Side-chain replacements in a minibinder against a pyridoxal-phosphate dependent enzyme

The target is a bacterial pyridoxal-phosphate dependent enzyme, or possibly one domain of it.

Target sequence: GVITASAGNHAQGVAFSSARLGVKSLIVMPKATADVKVDAVRGFGGEVLLHGANFDEAKPKATELAQQQGFTWVPPFDHPMVIA

Starting binder sequence: SIHAKVDGYANQINALSDDFFDKNDDPSPKSVRKALDKIIDLLDKAIDEVKKFMKVSSKAASLAAIAHFLHKAGDVWAHFMNLLEAKIAKKANQ

This is the structural model for those sequences.
């Protein structure tokens, strides 16, 4: 399966495309992520793990799980996320 | 190469998104759905290329192609949705 960390629209695209490709996706999102965004990712077939107060805390959890459980890391979009 | 094919479809999706929102300051839900359907069709074409590549490639090469594709797919999806959100926010301030 694949794993990424994202609280935004990137996560939706990964989940949607993973499902259509037939690959399991795990999305690590901050705990405070709006319910509507979490529900959208799940609706596209993504599995959501809520961790950390922000992206900077969610990303290390995702990379840890990638290493420990053999998930393929999918980087978030090329530009840094703006948390504000 | 598979990277080049995926990048080609991603570029087409971004161009479609840019053109759609350049021409539509207040797009209707129906027009947004039609634009999204075209994006999904292009994503499906990229998926077909990845699946063809996987049939003839090692496990390691297949996983690398999947990761590259999903990164690009997330990026182009976010690009469209971010532009849509910007239009909604602009309308709410008018």
């Amino acid at each position: 399966g694949v794993i990424t960390a994202s609280a935004g629209n990137h996560a939706q695209g990964v989940a949607f495309s993973s499902a259509r490709l037939g690959v399991k996706s795990l999305i690590v999102m901050p705990k405070a992520t709006a319910d509507v965004k979490v529900d959208a990712v799940r609706g596209f077939g993504g599995e959501v793990l809520l961790h950390g107060a922000n992206f900077d805390e969610a990303k290390p959890k995702a990379t840890e799980l990638a290493q420990q459980q053999g998930f393929t890391w999918v980087p978030p979009f090329d530009h840094p996320m703006v948390i504000a | 190469s598979i990277h080049a094919k995926v990048d080609g479809y991603a570029n087409q999706i971004n161009a479609l998104s840019d053109d759609f929102f350049d021409k539509n300051d207040d797009p209707s839900p129906k027009s947004v759905r039609k634009a999204l359907d075209k994006i999904i069709d292009l994503l499906d074409k990229a998926i077909d290329e990845v699946k063809k590549f996987m049939k003839v490639s090692s496990k390691a090469a297949s996983l690398a192609a999947i990761a590259h594709f999903l990164h690009k797919a997330g990026d182009v999806w976010a690009h469209f949705m971010n532009l849509l959100e910007a239009k909604i926010a602009k309308k709410a301030n008018q």

All structures described here, and all gains, losses and ties, are computed rather than measured.

1. The replacement N82M alters helix 3 of the binder, where Asn82 forms a hydrogen bond with the target's Asn9. Predicted affinity is essentially unchanged, and the starting design remains the incumbent, the best design so far. Met82 gives up that bond and rests against the target's Met81. Elsewhere, the binder gains hydrogen bonds to target His10 and loses the one to target Gln12, so gains and losses may cancel.

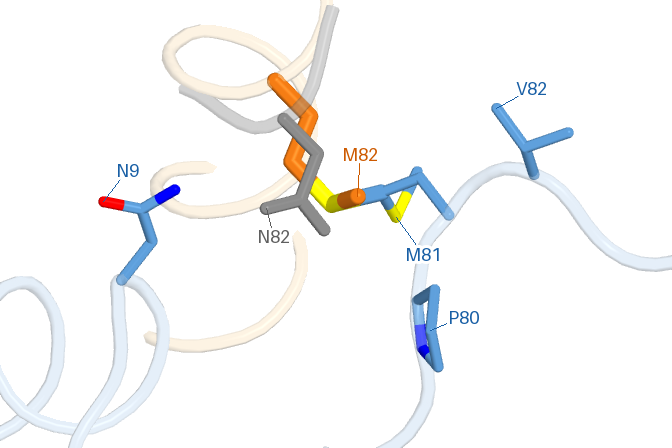
N82M near target Asn9 and Met81, with the old side chain in gray, the new one in orange and target residues in blue. Here and below, any dashes link polar atoms that lie close in one sampled model; the discussion ignores those that don't recur across predictions.

2. D44E and F69Y are made together. The binder's Asp44, on helix 2, forms a salt bridge with target Arg20, while its Phe69, on helix 3, lies against target Ser17 and Leu21. The pair is inferior by the score and is dropped. Glu44 keeps the bridge, Tyr69 adds a hydrogen bond to Ser17, and binder Glu85 pairs with target Lys37. However, binder Ile66 and Trp77 lose their packing with target Leu21 and Phe16, respectively. That nonpolar loss may outweigh the polar gains, though neither replacement can be blamed separately.

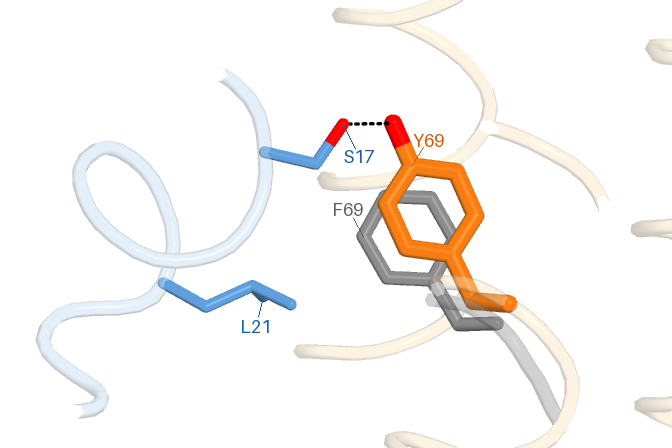
F69Y beside target Ser17 and Leu21.

3. G74L changes a helix 3 glycine that only grazes the target's Asn9, His10, Gly13 and Val14. Predicted affinity falls sharply, and glycine stays. The model cannot place the variant reliably, so its contacts are unknown. Having no side chain, glycine probably lets the binder and target helices approach more closely than leucine allows.

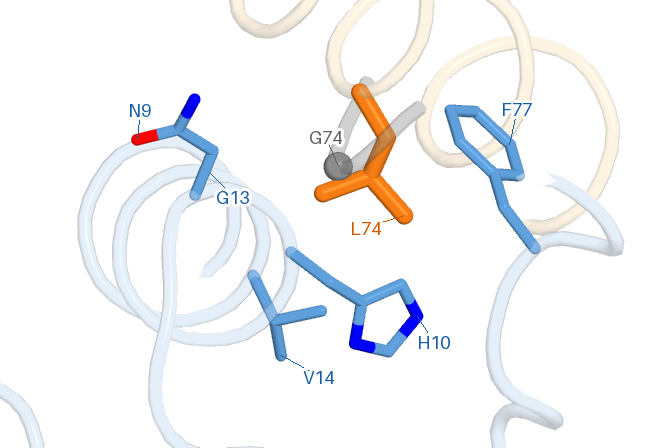
G74L with target Asn9, His10, Gly13 and Val14.

4. H71Q replaces the binder's His71, which lies against target Pro75 and Phe77 and hydrogen-bonds to the Pro75 backbone and to target Asp78. The replacement is predicted to be tolerated, but is not adopted. Gln71 still meets Pro75, and its backbone bonds to target His10, as does binder Asp75. The histidine ring therefore seems dispensable, perhaps because the new bonds compensate.

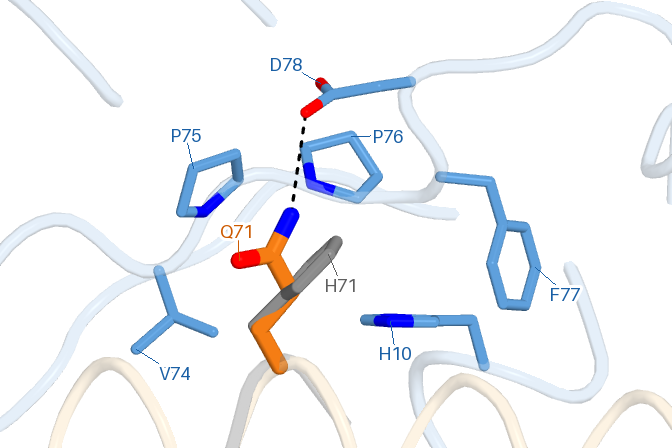
H71Q with target His10 and the loop from Val74 to Asp78.

5. N82D exchanges the amide of binder Asn82, a hydrogen-bond partner of target Asn9, for a carboxylate. Predicted affinity rises, and this variant becomes the incumbent. Asp82 preserves the bond, and binder Glu85, a helical turn away, gains a salt bridge with target Lys37. Aspartate has nearly the shape of asparagine, and its charge may both make it a better acceptor and suit a region near a lysine.

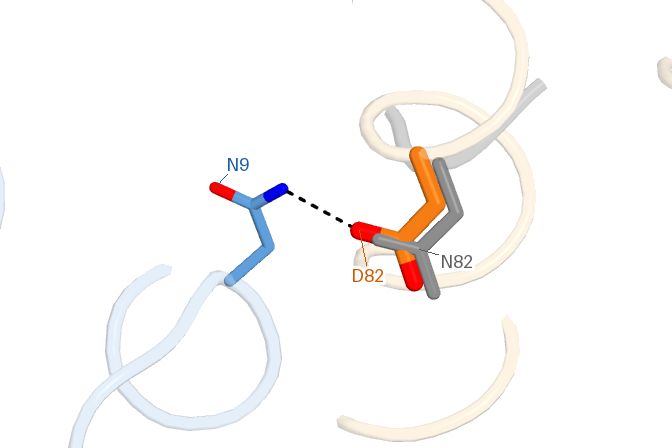
N82D beside target Asn9.

6. L70I concerns a helix 3 leucine nestled among the target's Val2, Ser17, Ser18 and Val74. By the model, the variant is less likely to bind, so leucine is retained. Ile70 reaches target Val14 but leaves Ser17, and the salt bridge to target Lys37 disappears. Isoleucine branches nearer the backbone, which suggests that shape matters here as well as hydrophobicity.

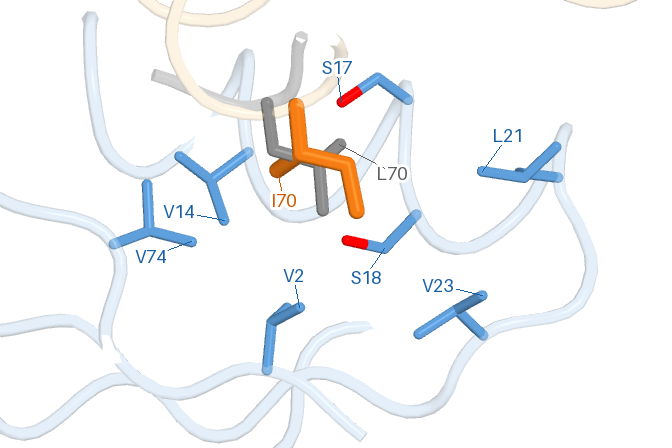
L70I among target Val2, Val14, Ser17, Ser18 and Val74.

7. This trial combines I66Y and W77T. Binder Ile66 touches target Leu21, and binder Trp77 covers target Gln12, Gly13, Phe16 and Phe44, with a hydrogen bond to Gln12. The combination is predicted to be severely damaging and is rejected. No dependable bound structure emerges. Threonine may leave the tryptophan's broad patch uncovered, or tyrosine may crowd its surroundings, but the effects cannot be separated.

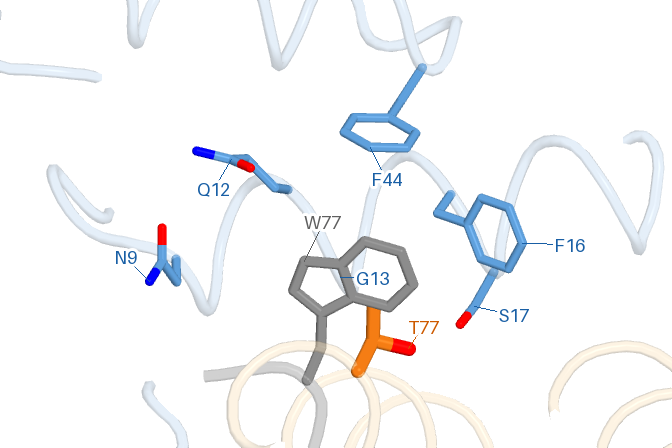
W77T with target Gln12, Gly13, Phe16 and Phe44.

8. H71S is paired with G74L. In the incumbent, His71 hydrogen-bonds with target His10 and the Pro75 backbone and leans on Pro75 and Phe77, while Gly74 brushes target His10, Gly13 and Val14. The variant is far inferior by the score, and neither change is kept. Its position on the target is uncertain. Leucine alone had a similar effect, so little can be inferred about serine.

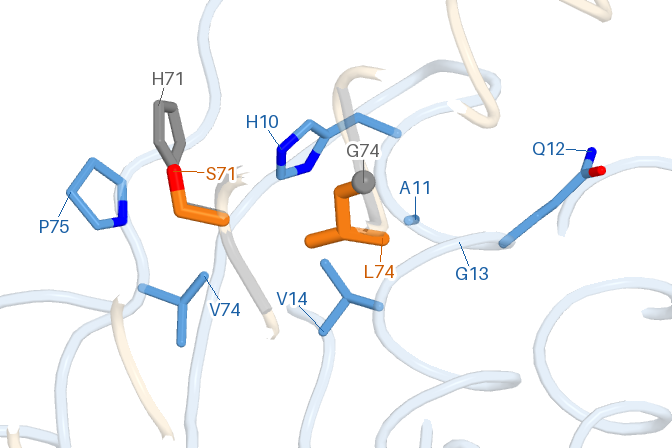
H71S and G74L laid onto the earlier design's pose, near target His10, Gly13, Val14 and Pro75.

9. G74L is next joined by A78S. Binder Gly74 skims the target helix at His10, Gly13 and Val14, and binder Ala78 sits against Asn9 and His10 of that helix. Predicted affinity falls steeply, leaving the incumbent in place. The model finds no convincing complex. Serine evidently does not relieve the presumed crowding by leucine, and its own effect is unknown.

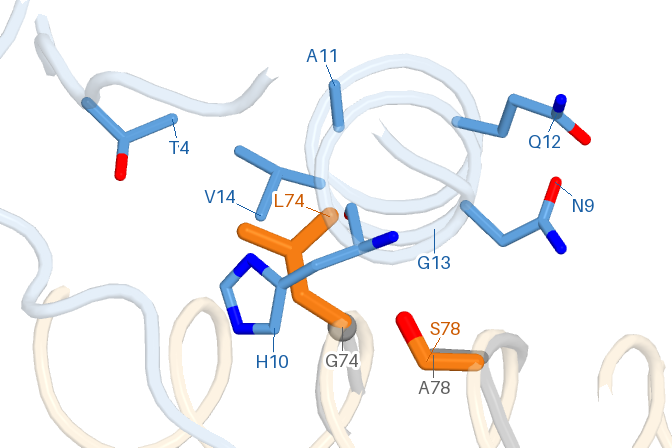
G74L and A78S superimposed on the earlier design's pose, with target Asn9 through Val14.

10. I66W places tryptophan where the binder's Ile66 meets target Leu21. This variant is much less likely to bind, by the model, and is discarded. There is no trustworthy arrangement from which to read contacts. A plausible reading, compatible with the tyrosine variant in trial 7, is that a large, rigid ring does not fit here.

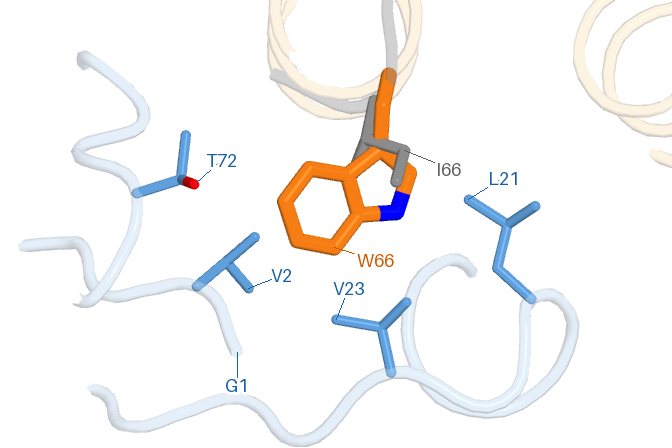
I66W near target Val2, Leu21, Val23 and Thr72.

11. A67M lengthens a binder side chain that makes only glancing contact with the target loop at Thr72, Trp73 and Val74. The replacement is predicted to be damaging, and alanine stays. Met67 reaches target Thr72 and Pro75, binder Lys51 bonds to the backbone of target Arg20, and target Leu21 trades binder Ile66 for Leu70 as a partner. These contacts do not explain the decline.

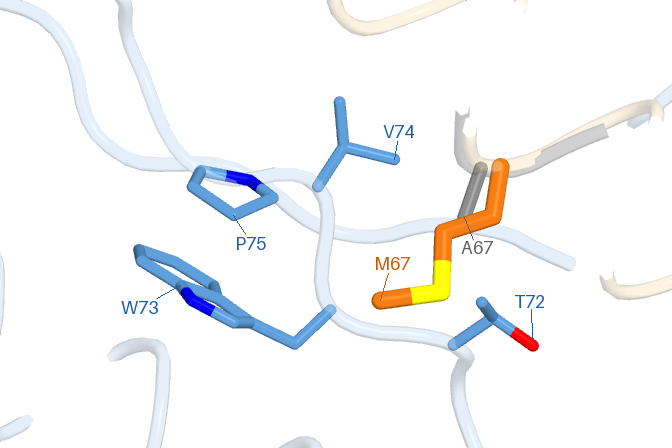
A67M beside the target loop from Thr72 to Pro75.

12. D75N removes the charge from binder Asp75, which lies at the fringe of the target's His10, Phe77, Asp78 and His79. The variant is superior by the score and becomes the incumbent, carrying N82D with it. Asn75 settles against Phe77. In the starting design, Asp75 sat close to the similarly negative Asp78, so a neutral amide of the same size probably eases repulsion.

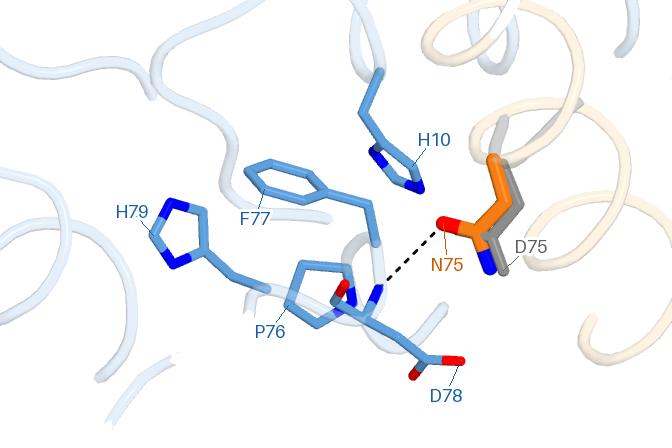
D75N with target His10, Phe77, Asp78 and His79.

13. K5I alters helix 1 of the binder, where Lys5 has no persistent contact with the target. Predicted affinity holds level, and the replacement is not carried forward. Ile5 does not engage the target either, which probably accounts for the tie.

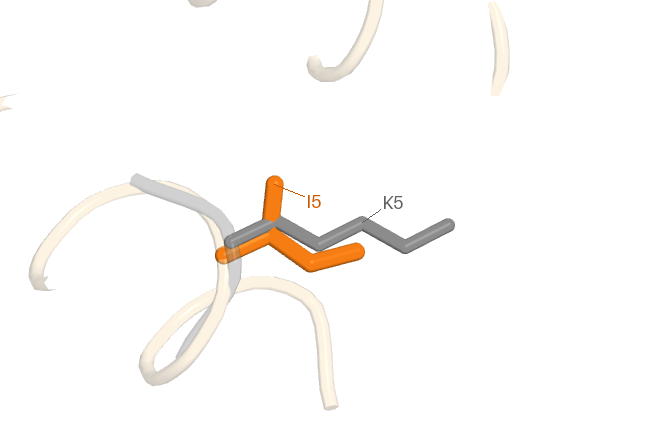
K5I, with no target residue near enough to be drawn.

14. H71Q is combined with V76A. Binder His71 now rests on target Pro75 and bonds to the backbone of Pro75 and Pro76, whereas binder Val76 has no regular target partner. The pair is predicted to be tolerated, and the incumbent stands. Gln71 keeps only the packing, and Ala76 remains uninvolved, again suggesting that the histidine's hydrogen bonds contribute little.

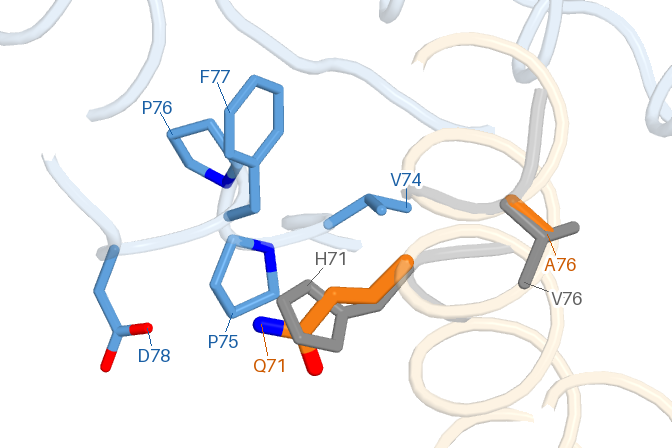
H71Q and V76A with the target loop from Val74 to Asp78.

15. G74L is tried alone in the design bearing Asn75 and Asp82, where Gly74 still lightly meets target His10, Gly13 and Val14. The model makes binding far less likely, and glycine is retained. Once more the complex is poorly defined, so the adopted replacements do not appear to have made room for leucine.

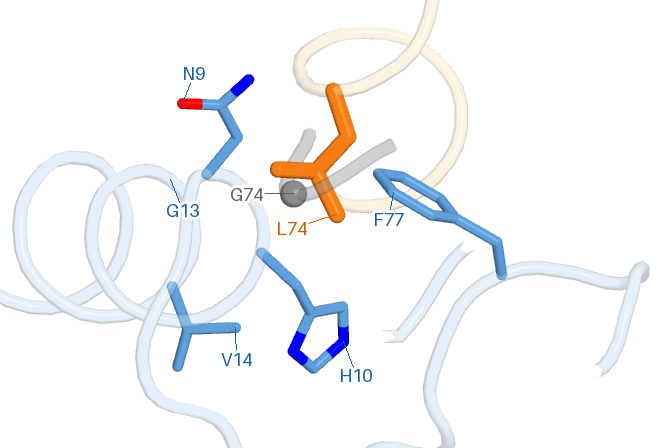
G74L facing target His10, Gly13, Val14 and Phe77.

16. E85H replaces the binder glutamate that hydrogen-bonds to target Asn9 and forms the salt bridge with target Lys37. Predicted affinity falls, so Glu85 stays. His85 loses both interactions and scarcely reaches Asn9. Histidine is mostly uncharged at neutral pH, which probably makes it a poor substitute for a carboxylate opposite lysine.

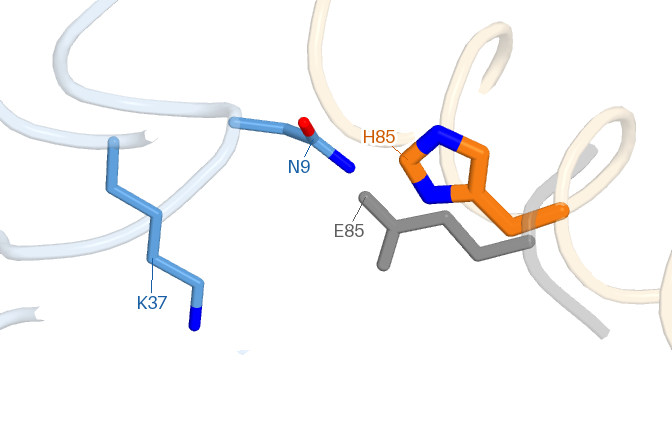
E85H with target Asn9 and Lys37.

17. G74N introduces a polar side chain where binder Gly74 passes close to target His10, Gly13 and Val14. It is predicted to be highly damaging and is set aside. No reliable binding geometry is obtained. Since polar asparagine and nonpolar leucine fare alike, the likely obstacle is lack of space.

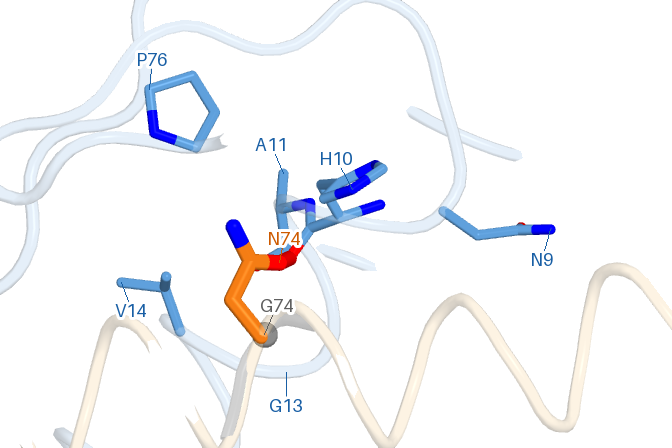
G74N near target His10, Gly13, Val14 and Pro76.

18. H71Q is made together with F80H. Binder His71 contacts target Pro75 and bonds to the backbone there and at Pro76, while binder Phe80 has no lasting target contact. The pair is predicted to be advantageous, and both replacements enter the incumbent. Gln71 retains only the Pro75 packing, His80 does not engage the target, and binder Lys51 gains a hydrogen bond to the backbone of target Arg20. That bond also appeared in trial 11, so the contacts offer no clear explanation. H71Q was neutral earlier, but F80H is untested alone, and the credit belongs to the pair.

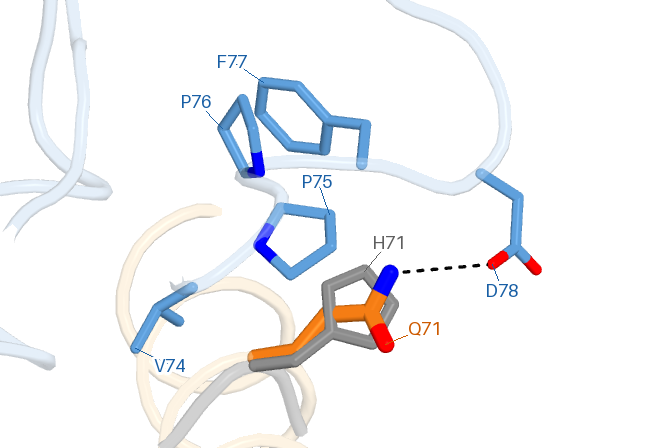
H71Q beside target Pro75, Pro76, Phe77 and Asp78.

19. N75Y substitutes an aromatic ring for binder Asn75, which lies against target Phe77. The result is inferior by the score, and asparagine is kept. Tyr75 touches both Phe77 and target Val82, but binder Leu70 loses contact with target Leu21. The larger side chain may shift helix 3 at the expense of packing further along it.

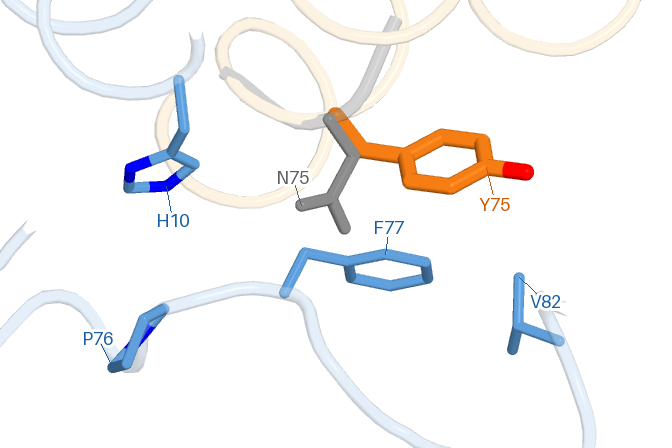
N75Y with target His10, Pro76, Phe77 and Val82.

The best design overall carries H71Q, D75N, F80H and N82D. It is far superior to the starting design by the score, and its interface is predicted with confidence.

Final binder sequence: SIHAKVDGYANQINALSDDFFDKNDDPSPKSVRKALDKIIDLLDKAIDEVKKFMKVSSKAASLAAIAHFLQKAGNVWAHHMDLLEAKIAKKANQ

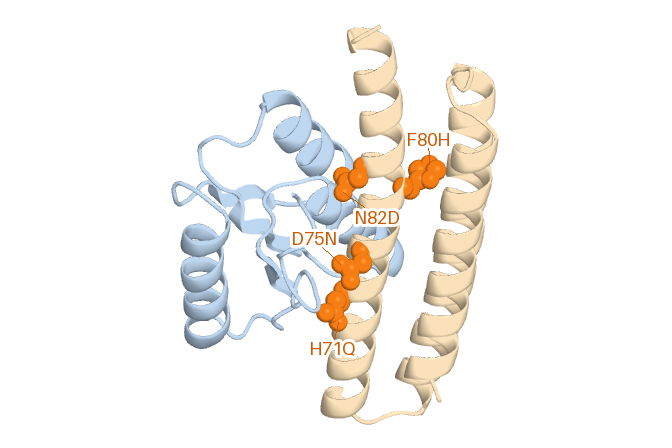
The whole final complex, with the target in pale blue, the binder in pale orange and side chains that differ from the start as orange spheres.

The predictions favor a binder that covers the target's Phe16 and Leu21 with nonpolar side chains. On binder helix 2, Ile40 and Leu43 meet the former and Ile47 and Val50 the latter, while Asp44 and Lys51 make polar contacts with target Arg20. Helix 3 adds Phe69 and Leu70 around target Ser17 and Leu21, and the broad ring of Trp77 across target Gln12, Gly13, Phe16 and Phe44. Most of these roles are read from the modelled structure without separate tests, although position 70 prefers leucine to isoleucine.

At the polar end of helix 3, the predictions favor carboxylates at binder positions 82 and 85, near target Asn9 and Lys37, and a compact neutral amide at 75, beside target Phe77 and Asp78. Position 71 accepts histidine or glutamine, with a gain seen only when glutamine accompanies binder His80. They argue most strongly for keeping glycine at 74 and avoiding tryptophan at 66, and they also disfavor methionine at 67 and tyrosine at 75, where a larger side chain reaches more of the target yet predicted affinity falls.